The site on this bacterial DUF1064 domain-containing protein poses a mixed chemical problem: leucine, isoleucine and methionine side chains lie between a helix bearing charged residues and a loop rich in carboxylates. A binder has to cover nonpolar surface while compensating any polar groups it takes out of water. Here the binder is a nanobody, numbered sequentially along its chain, as is the target. All structures and binding effects are computed rather than measured, and may be mistaken.

Target sequence: MSNNHSFTITISNNKTEKAGISYLQSQDERFIYPDIKMRKKLLELLGLPSRYSKTFDLIFVDPVNKEDNEVIIDDETTFNLIELKTTQKELHNNPSGFFFGATENEFNLAEMLGDRYKFCFVCLHSNCPSYQLLTLEELRRIIKTKRIQYQINL

Starting nanobody, the first baseline: EVQLVESGGGLVQPGGSLTLSCAASGFTITNAMMAWYRQAPGKKRELVAGIFGETIINYMDSVKGRFTISRDNAKNSVYLQMNSLRAEDTAVYYCARIILRVTTSEPDIHWGQGTLVTVSS

Modelled complex:
């Protein structure tokens, strides 16, 4: 009777996403939350359509260099686009057992960007908080099942 | 001091080809965000092609399939191969080094002097 909880993961709200971002930033200062203008600017520079502006949540900047208290991305830094997936499930071997929804745009962006796009799986359960970063290639090697779902509005 | 020196512009007939070069000094291009912009008379400067890291390359739609951006890390140089040139490609082409500031809306762009490309019969 608990099998219907799969839709609960797909309904995860802004509160859980914000908690995931806060957790990541508490673990590593290299996780940066870009505002919507910065997201669009990043996509423009990467030559990617604006429809991808909501297919990543964070950037990972390495190393973190600052000028005038602003994080900069220059020739001495790298950055990755990060798509956040969160769960409240108790996962002691994250990402094993993680169930999540993804969009075609997220997979397309991951294909185009390769190692510069990563999925970040955050377990928010208080007994075992953790995160794991996976490229699309790494993710594909551990996918157990995948179902395609259409959402249609008339 | 950061310097970007473009070369390779000139007069070419429609359907012709040119290779633009950008020699960089004062920084290493390997991980840099490098781009070619162009500015036609009376128009705003626009991004033509960008190269970011080893694998990320973008092009504006109107030049896809005709232009190729590349770099040579050993020569610290960026190139723009332009094929099947059209009259609307006539512009001053600028090499650029882009630095992002994550919390502001304006990137820092270091510009070259520009090289003129004229596509005319």
């Amino acid at each position: 009777m608990s099998n219907n909880h799969s839709f609960t993961i797909t309904i995860s709200n802004n509160k859980t996403e914000k908690a995931g971002i806060s957790y990541l930033q508490s673990q590593d200062e290299r996780f940066i939350y870009p505002d919507i203008k910065m997201r669009k600017k990043l996509l423009e520079l990467l030559g990617l359509p604006s429809r991808y502006s909501k297919t990543f949540d964070l950037i990972f900047v390495d190393p973190v260099n600052k000028e005038d208290n602003e994080v900069i991305i220059d020739d001495e830094t790298t950055f990755n686009l990060i798509e956040l997936k969160t769960t409240q499930k108790e996962l002691h071997n994250n990402p094993s057992g993680f169930f999540f929804g993804a969009t075609e745009n997220e997979f397309n962006l991951a294909e185009m960007l390769g190692d510069r796009y990563k999925f970040c799986f955050v377990c928010l359960h208080s007994n075992c908080p953790s995160y794991q970063l996976l490229t699309l290639e790494e993710l594909r090697r551990i996918i157990k099942t995948k179902r395609i779902q259409y959402q249609i509005n008339l | 001091e950061v310097q970007l020196v473009e070369s390779g512009g000139g007069l070419v007939q429609p359907g012709g080809s040119l290779t633009l070069s950008c020699a960089a000094s004062g920084f290493t291009i390997t991980n840099a965000m490098m781009a070619w912009y162009r500015q036609a008379p009376g128009k705003k400067r626009e991004l033509v092609a960008g190269i970011f890291g080893e694998t990320i390359i973008n092009y504006m739609d109107s030049v896809k399939g005709r232009f190729t951006i590349s770099r040579d890390n050993a020569k610290n140089s960026v190139y723009l191969q332009m094929n099947s040139l059209r009259a609307e490609d006539t512009a001053v082409y600028y090499c650029a080094r882009i630095i992002l500031r994550v919390t502001t809306s304006e990137p820092d762009i270091h510009w070259g002097q520009g090289t003129l490309v004229t596509v005319s019969s």

The first design makes A32->K + T55->Y + V102->S + T103->N. In CDR1, A32 rests against target D75, and in CDR2, T55 grazes target L113. In CDR3, V102 pairs backbones with target V71 and touches I73, while T103 hydrogen-bonds to target E70. The design is predicted to bind far more weakly. It has no reliable modelled placement; losing valine's nonpolar contact is one possible cause.

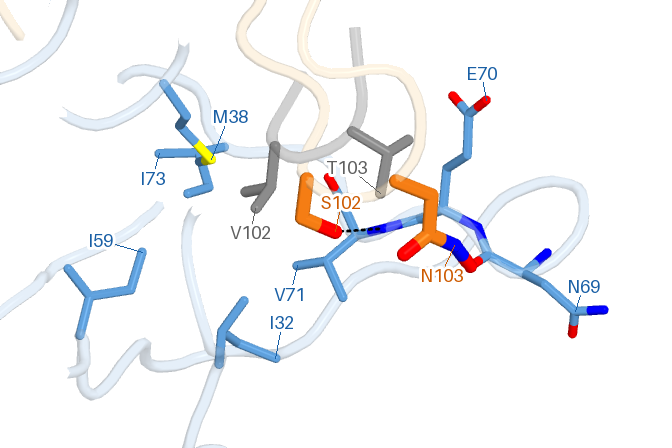
V102->S + T103->N near target E70, V71 and I73, with old side chains gray, new ones orange and target residues blue. These views use one predicted model apiece and draw its polar contacts as dashes; the text follows the consensus of the predictions, so the two can differ.

I56->L + I98->L + V102->G + T104->I also starts from the original nanobody. Besides V102, it replaces I56, which meets target L46, L113 and R116; I98, against target L45; and T104, which skims target K41 and E70. It is far inferior by the score, and no dependable complex emerges. Glycine may loosen the paired stretch of CDR3, although its effect is not isolated.

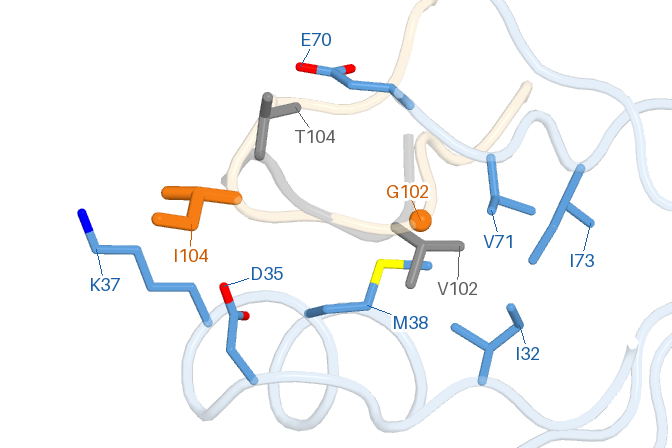
V102->G + T104->I with target M38, E70, V71 and I73.

E106->D shortens a CDR3 acid that only brushes target K41. Predicted binding is about unchanged, so the baseline stays. Aspartate is just as peripheral, which probably explains the indifference.

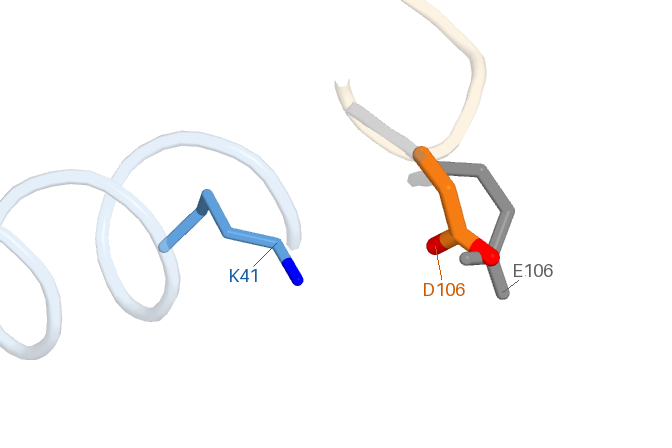
E106->D beside target K41.

P107->D replaces a CDR3 proline lying against target K41. The change is predicted to boost binding and enters the baseline. D107 forms a salt bridge with the lysine, a plausible source of the gain, though nearby CDR3 contacts also rearrange.

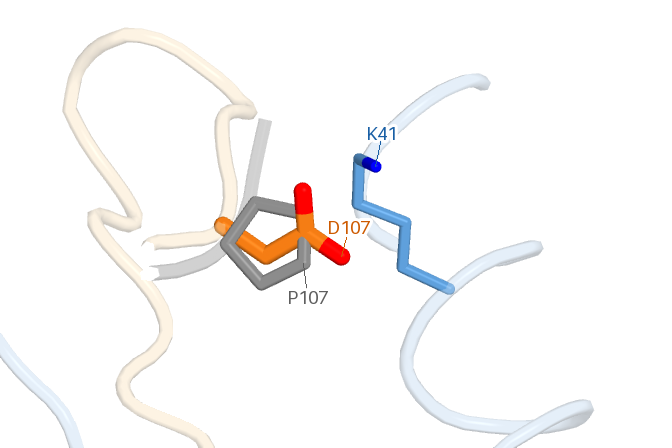
P107->D beside target K41.

S105->T adds a methyl group to a CDR3 serine that now hydrogen-bonds to target D35 and nestles against K37 and M38. The design is much less likely to bind, by the model. Threonine loses those contacts and merely skims target K41 and E70, suggesting that a branched side chain fits this spot poorly.

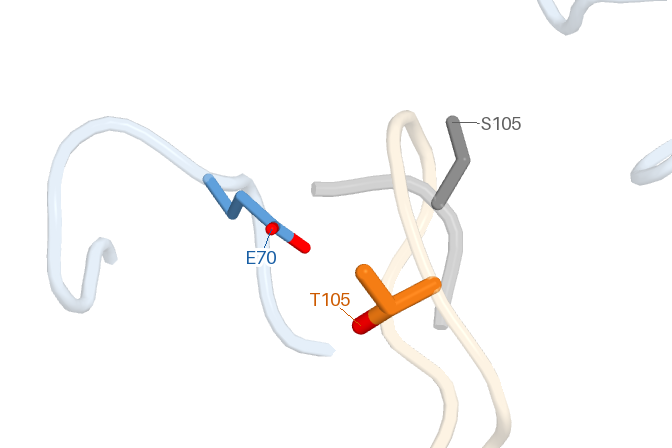
S105->T near target E70, with the old binder laid onto the new pose.

A32->T + L100->M + D107->K alters a light contact with target D75, the bridge to target K41, and a CDR3 leucine seated among target M38, L42, L45 and I73. The combination is predicted to diminish binding sharply, and its placement is uncertain. Lysine facing target K41 could be repelled, and methionine could fit less well than leucine.

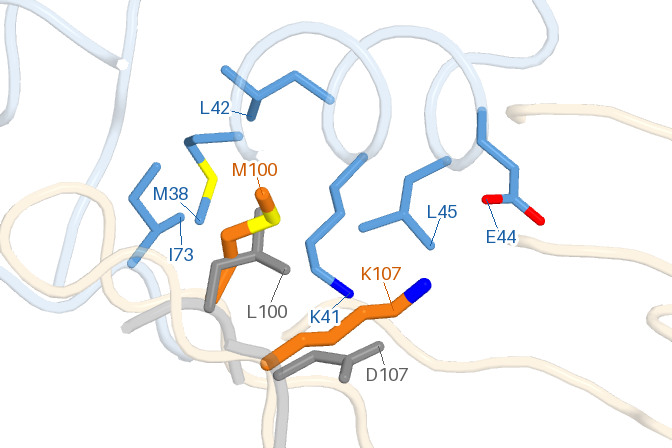
L100->M + D107->K near target M38, K41, L45 and I73, with the variant laid onto the earlier pose.

F52->Y adds a hydroxyl to a CDR2 ring touching target L45. This design is predicted to bind more tightly and becomes the baseline. Tyrosine meets target F79, while binder I57 picks up L45. The more polar ring may settle better at the edge of the nonpolar patch.

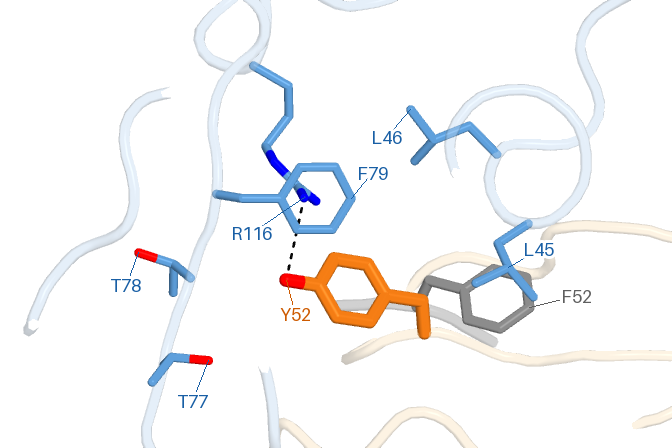
F52->Y among target L45, L46, F79 and R116.

I99->L + T104->E + S105->D + D107->S reworks CDR3. I99 lies against target I72 and D74, T104 hydrogen-bonds to target E70, S105 to target D35, and D107 bridges to target K41. The result is far inferior by the score. Leucine keeps the same partners, but E104 loses its hydrogen bond, D105 sits near the like charge of target D35, and the bridge disappears. Placing acids opposite acids is a likely cost.

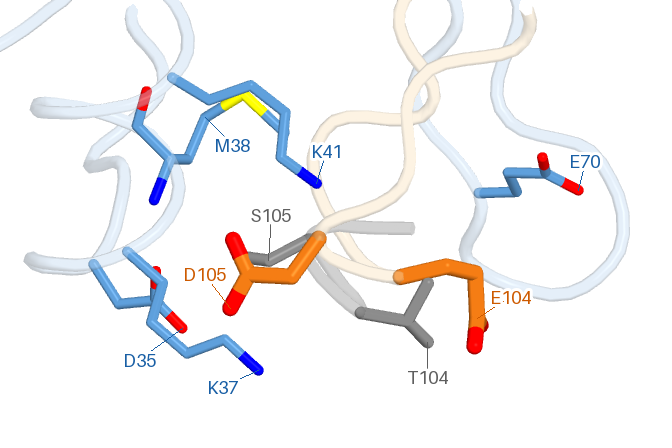
S105->D + T104->E with target D35, K37, K41 and E70.

T104->S removes a methyl group from the threonine bonded to target E70. The design is about equal by the score and is not kept. Serine still hydrogen-bonds to that glutamate, so the hydroxyl seems more useful than the methyl.

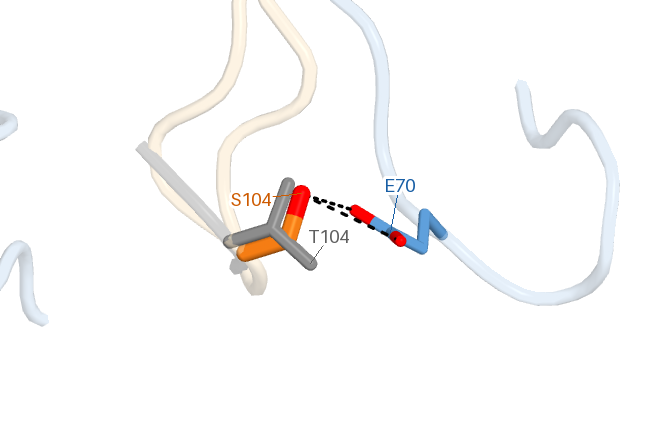
T104->S beside target E70.

In R101->Y + E106->I + I109->Y, the outgoing CDR3 arginine bridges to target E67 and touches E70; E106 grazes target K41, and I109 has no consistent partner. The design is more likely to bind, by the model, and all three changes carry forward. Y101 lies against target E70 and I72, while I106 and Y109 lightly touch target M38 and K41, respectively. Aromatic packing may outweigh the lost bridge, but the credit cannot be divided.

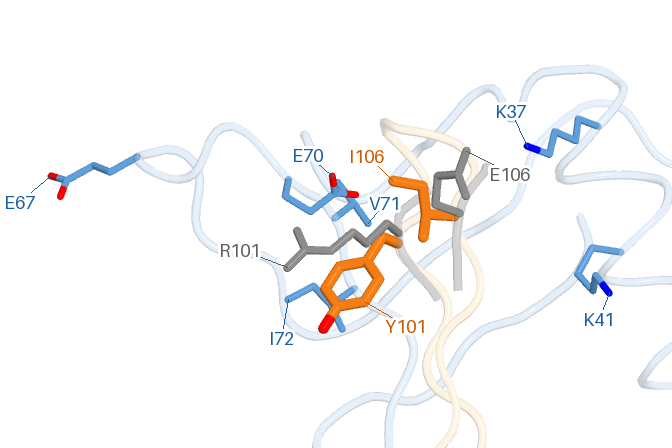
R101->Y + E106->I with target K41, E67, E70 and I72.

M33->N + G53->Q + T104->S + D107->A spans all three CDRs. M33 touches target L45, G53 has no lasting contact, T104 bonds to target E70, and D107 bridges to target K41. The set is predicted to boost binding and gives the new baseline. Q53 hydrogen-bonds to target R116 and the backbone of T77 and F79, and binder framework Y37 gains a bond to target E44. N33, S104 and A107 keep their predecessors' partners, though without the salt bridge. The glutamine's new bonds may compensate for that loss.

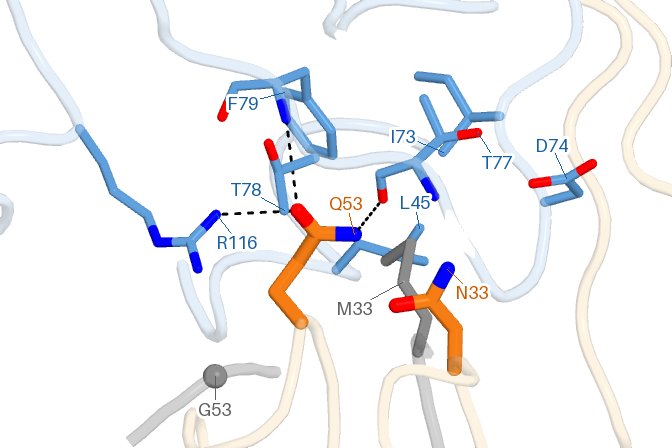
G53->Q + M33->N with target L45, T77, F79 and R116.

Y101->E replaces the ring resting on target E70 and I72. The design is predicted to bind more weakly. Glutamate loses target I72 and brings negative charge close to E70, so both repulsion and reduced packing probably contribute. Binder Q53 also loses its bonds to the target backbone.

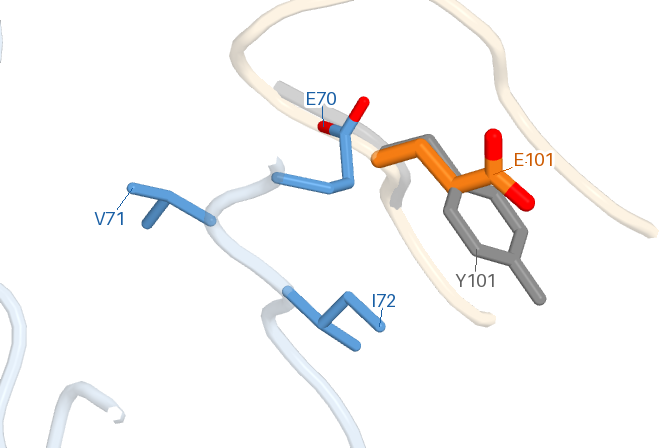
Y101->E beside target E70, V71 and I72.

R97->A truncates the arginine at the base of CDR3 that forms a salt bridge with target D75. This is predicted to diminish binding greatly. Alanine finds no stable partner, the nanobody shifts, and binder Y37 and Y52 lose target E44. The bridge appears to help orient the whole interface.

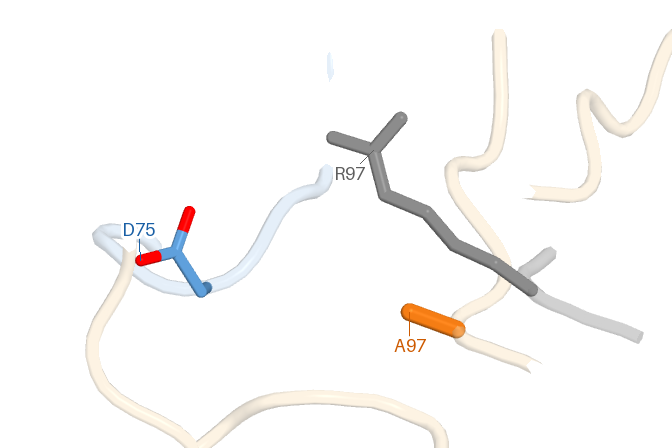
R97->A opposite target D75.

Next comes T28->K + Y52->F + L100->I + T103->D. T28 in CDR1 skims target D75 and E76, Y52 touches target E44 and L45, L100 fills its nonpolar seat, and T103 hydrogen-bonds to the backbone of target N69 and V71. The design is far less likely to bind, by the model. F52 loses target E44, I100 no longer reaches target K41 or L42, and D103 trades its hydrogen bonds for a position near acidic target E70. Poorer filling and repulsion may act together.

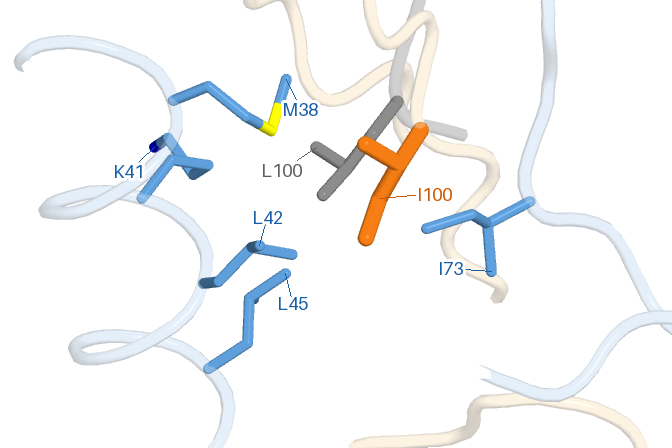
L100->I among target M38, K41, L42, L45 and I73.

F27->D + Q53->L + I56->D + Y109->L replaces a CDR1 ring grazing target D75, the glutamine bonded to target T77, F79 and R116, an isoleucine against target L46 and R116, and a tyrosine now hydrogen-bonded to target K41. It is far inferior by the score, with no trustworthy placement. Removing hydrogen-bonding groups while putting charge beside a leucine could explain this.

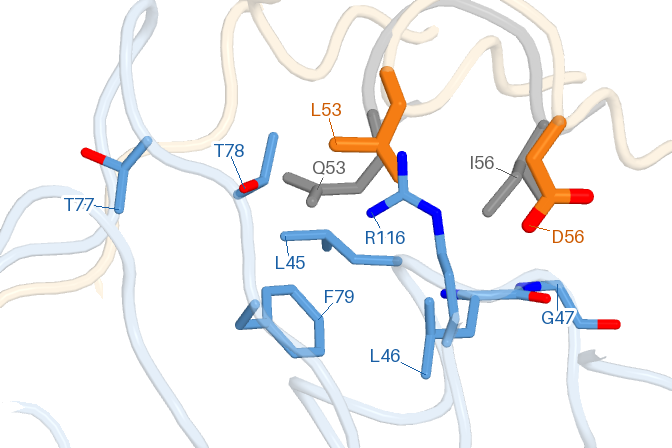
Q53->L + I56->D near target L46, T77, F79 and R116, with the variant laid onto the earlier pose.

N58->K changes a CDR2 residue touching target G47. Predicted binding holds about level, and the baseline keeps asparagine. Lysine makes the same contact and finds no salt bridge, so its charge seems to add little.

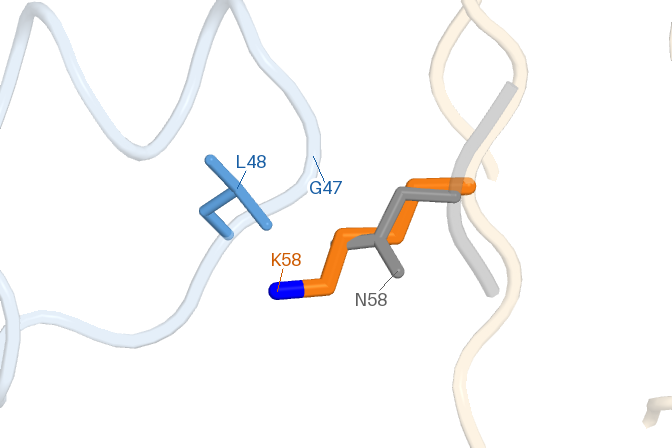
N58->K beside target G47 and L48.

I56->K puts a charge in place of the CDR2 side chain against target L46 and R116. The design is inferior by the score. Lysine holds neither contact, and binder Q53 loses target F79. A cation is probably ill suited to a spot between leucine and arginine.

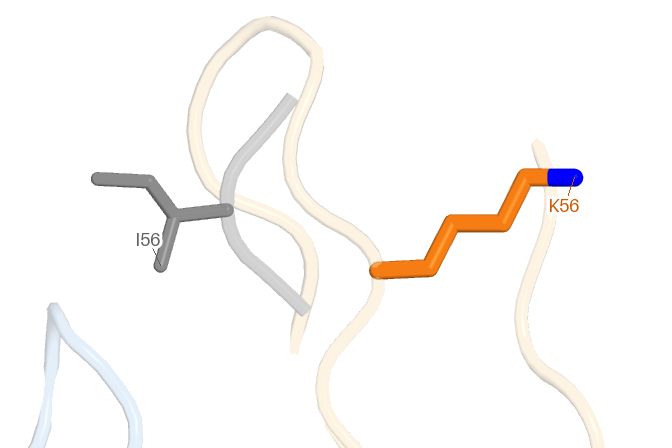
I56->K, with the old binder laid onto the new pose and no target residue close enough to draw.

L100->E replaces the leucine that contacts target M38, K41, L42, L45 and I73 and pairs backbones with I73. The design is predicted to bind far more weakly and has no credible docked arrangement. Burying a carboxylate among mostly nonpolar groups would carry a heavy desolvation cost, the likely reason.

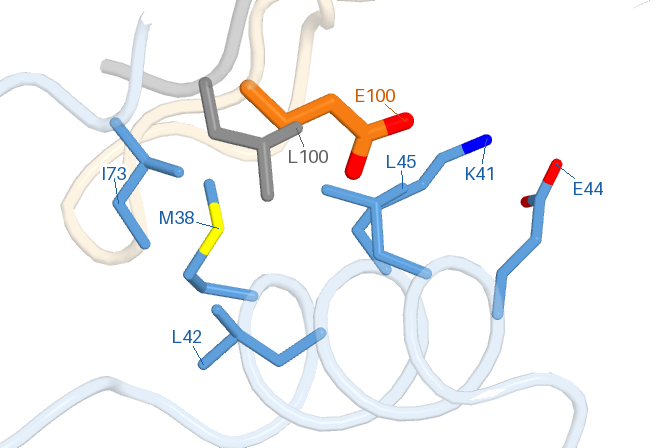
L100->E among target M38, L42, L45 and I73, with the variant laid onto the earlier pose.

The best design overall carries M33->N + F52->Y + G53->Q + R101->Y + T104->S + E106->I + P107->A + I109->Y. It is predicted to bind far more tightly than the starting nanobody, through a confidently modelled interface.

Its sequence: EVQLVESGGGLVQPGGSLTLSCAASGFTITNANMAWYRQAPGKKRELVAGIYQETIINYMDSVKGRFTISRDNAKNSVYLQMNSLRAEDTAVYYCARIILYVTSSIADYHWGQGTLVTVSS

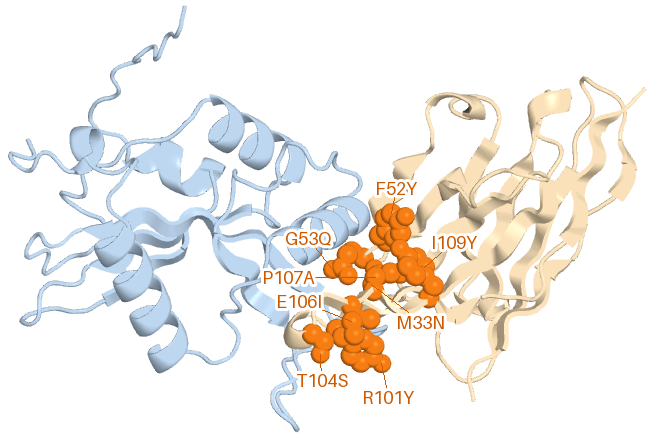
The whole final complex, with the target pale blue, the binder pale orange and side chains that differ from the start as orange spheres.

The predictions favor a binder whose CDR3 pairs backbones with target V71 and I73, with leucine at 100 filling the nonpolar seat, arginine at 97 meeting target D75, and a small serine at 105 beside target D35. Single changes at these three positions are very costly in the model. Nonpolar V102 also looks important, though it is changed only alongside other residues.

Around this core, the model prefers tyrosine at binder position 52 and isoleucine at 56. Combined changes support glutamine at 53, tyrosines at 101 and 109, and hydroxyl side chains at 103 and 104. Positions 58 and 106 appear tolerant, and 107 accommodates aspartate or, in combination, alanine. The predictions argue against charge at 56 or 100, branching at 105, and acids at 101 or 103 to 105, where they approach target E70 or D35.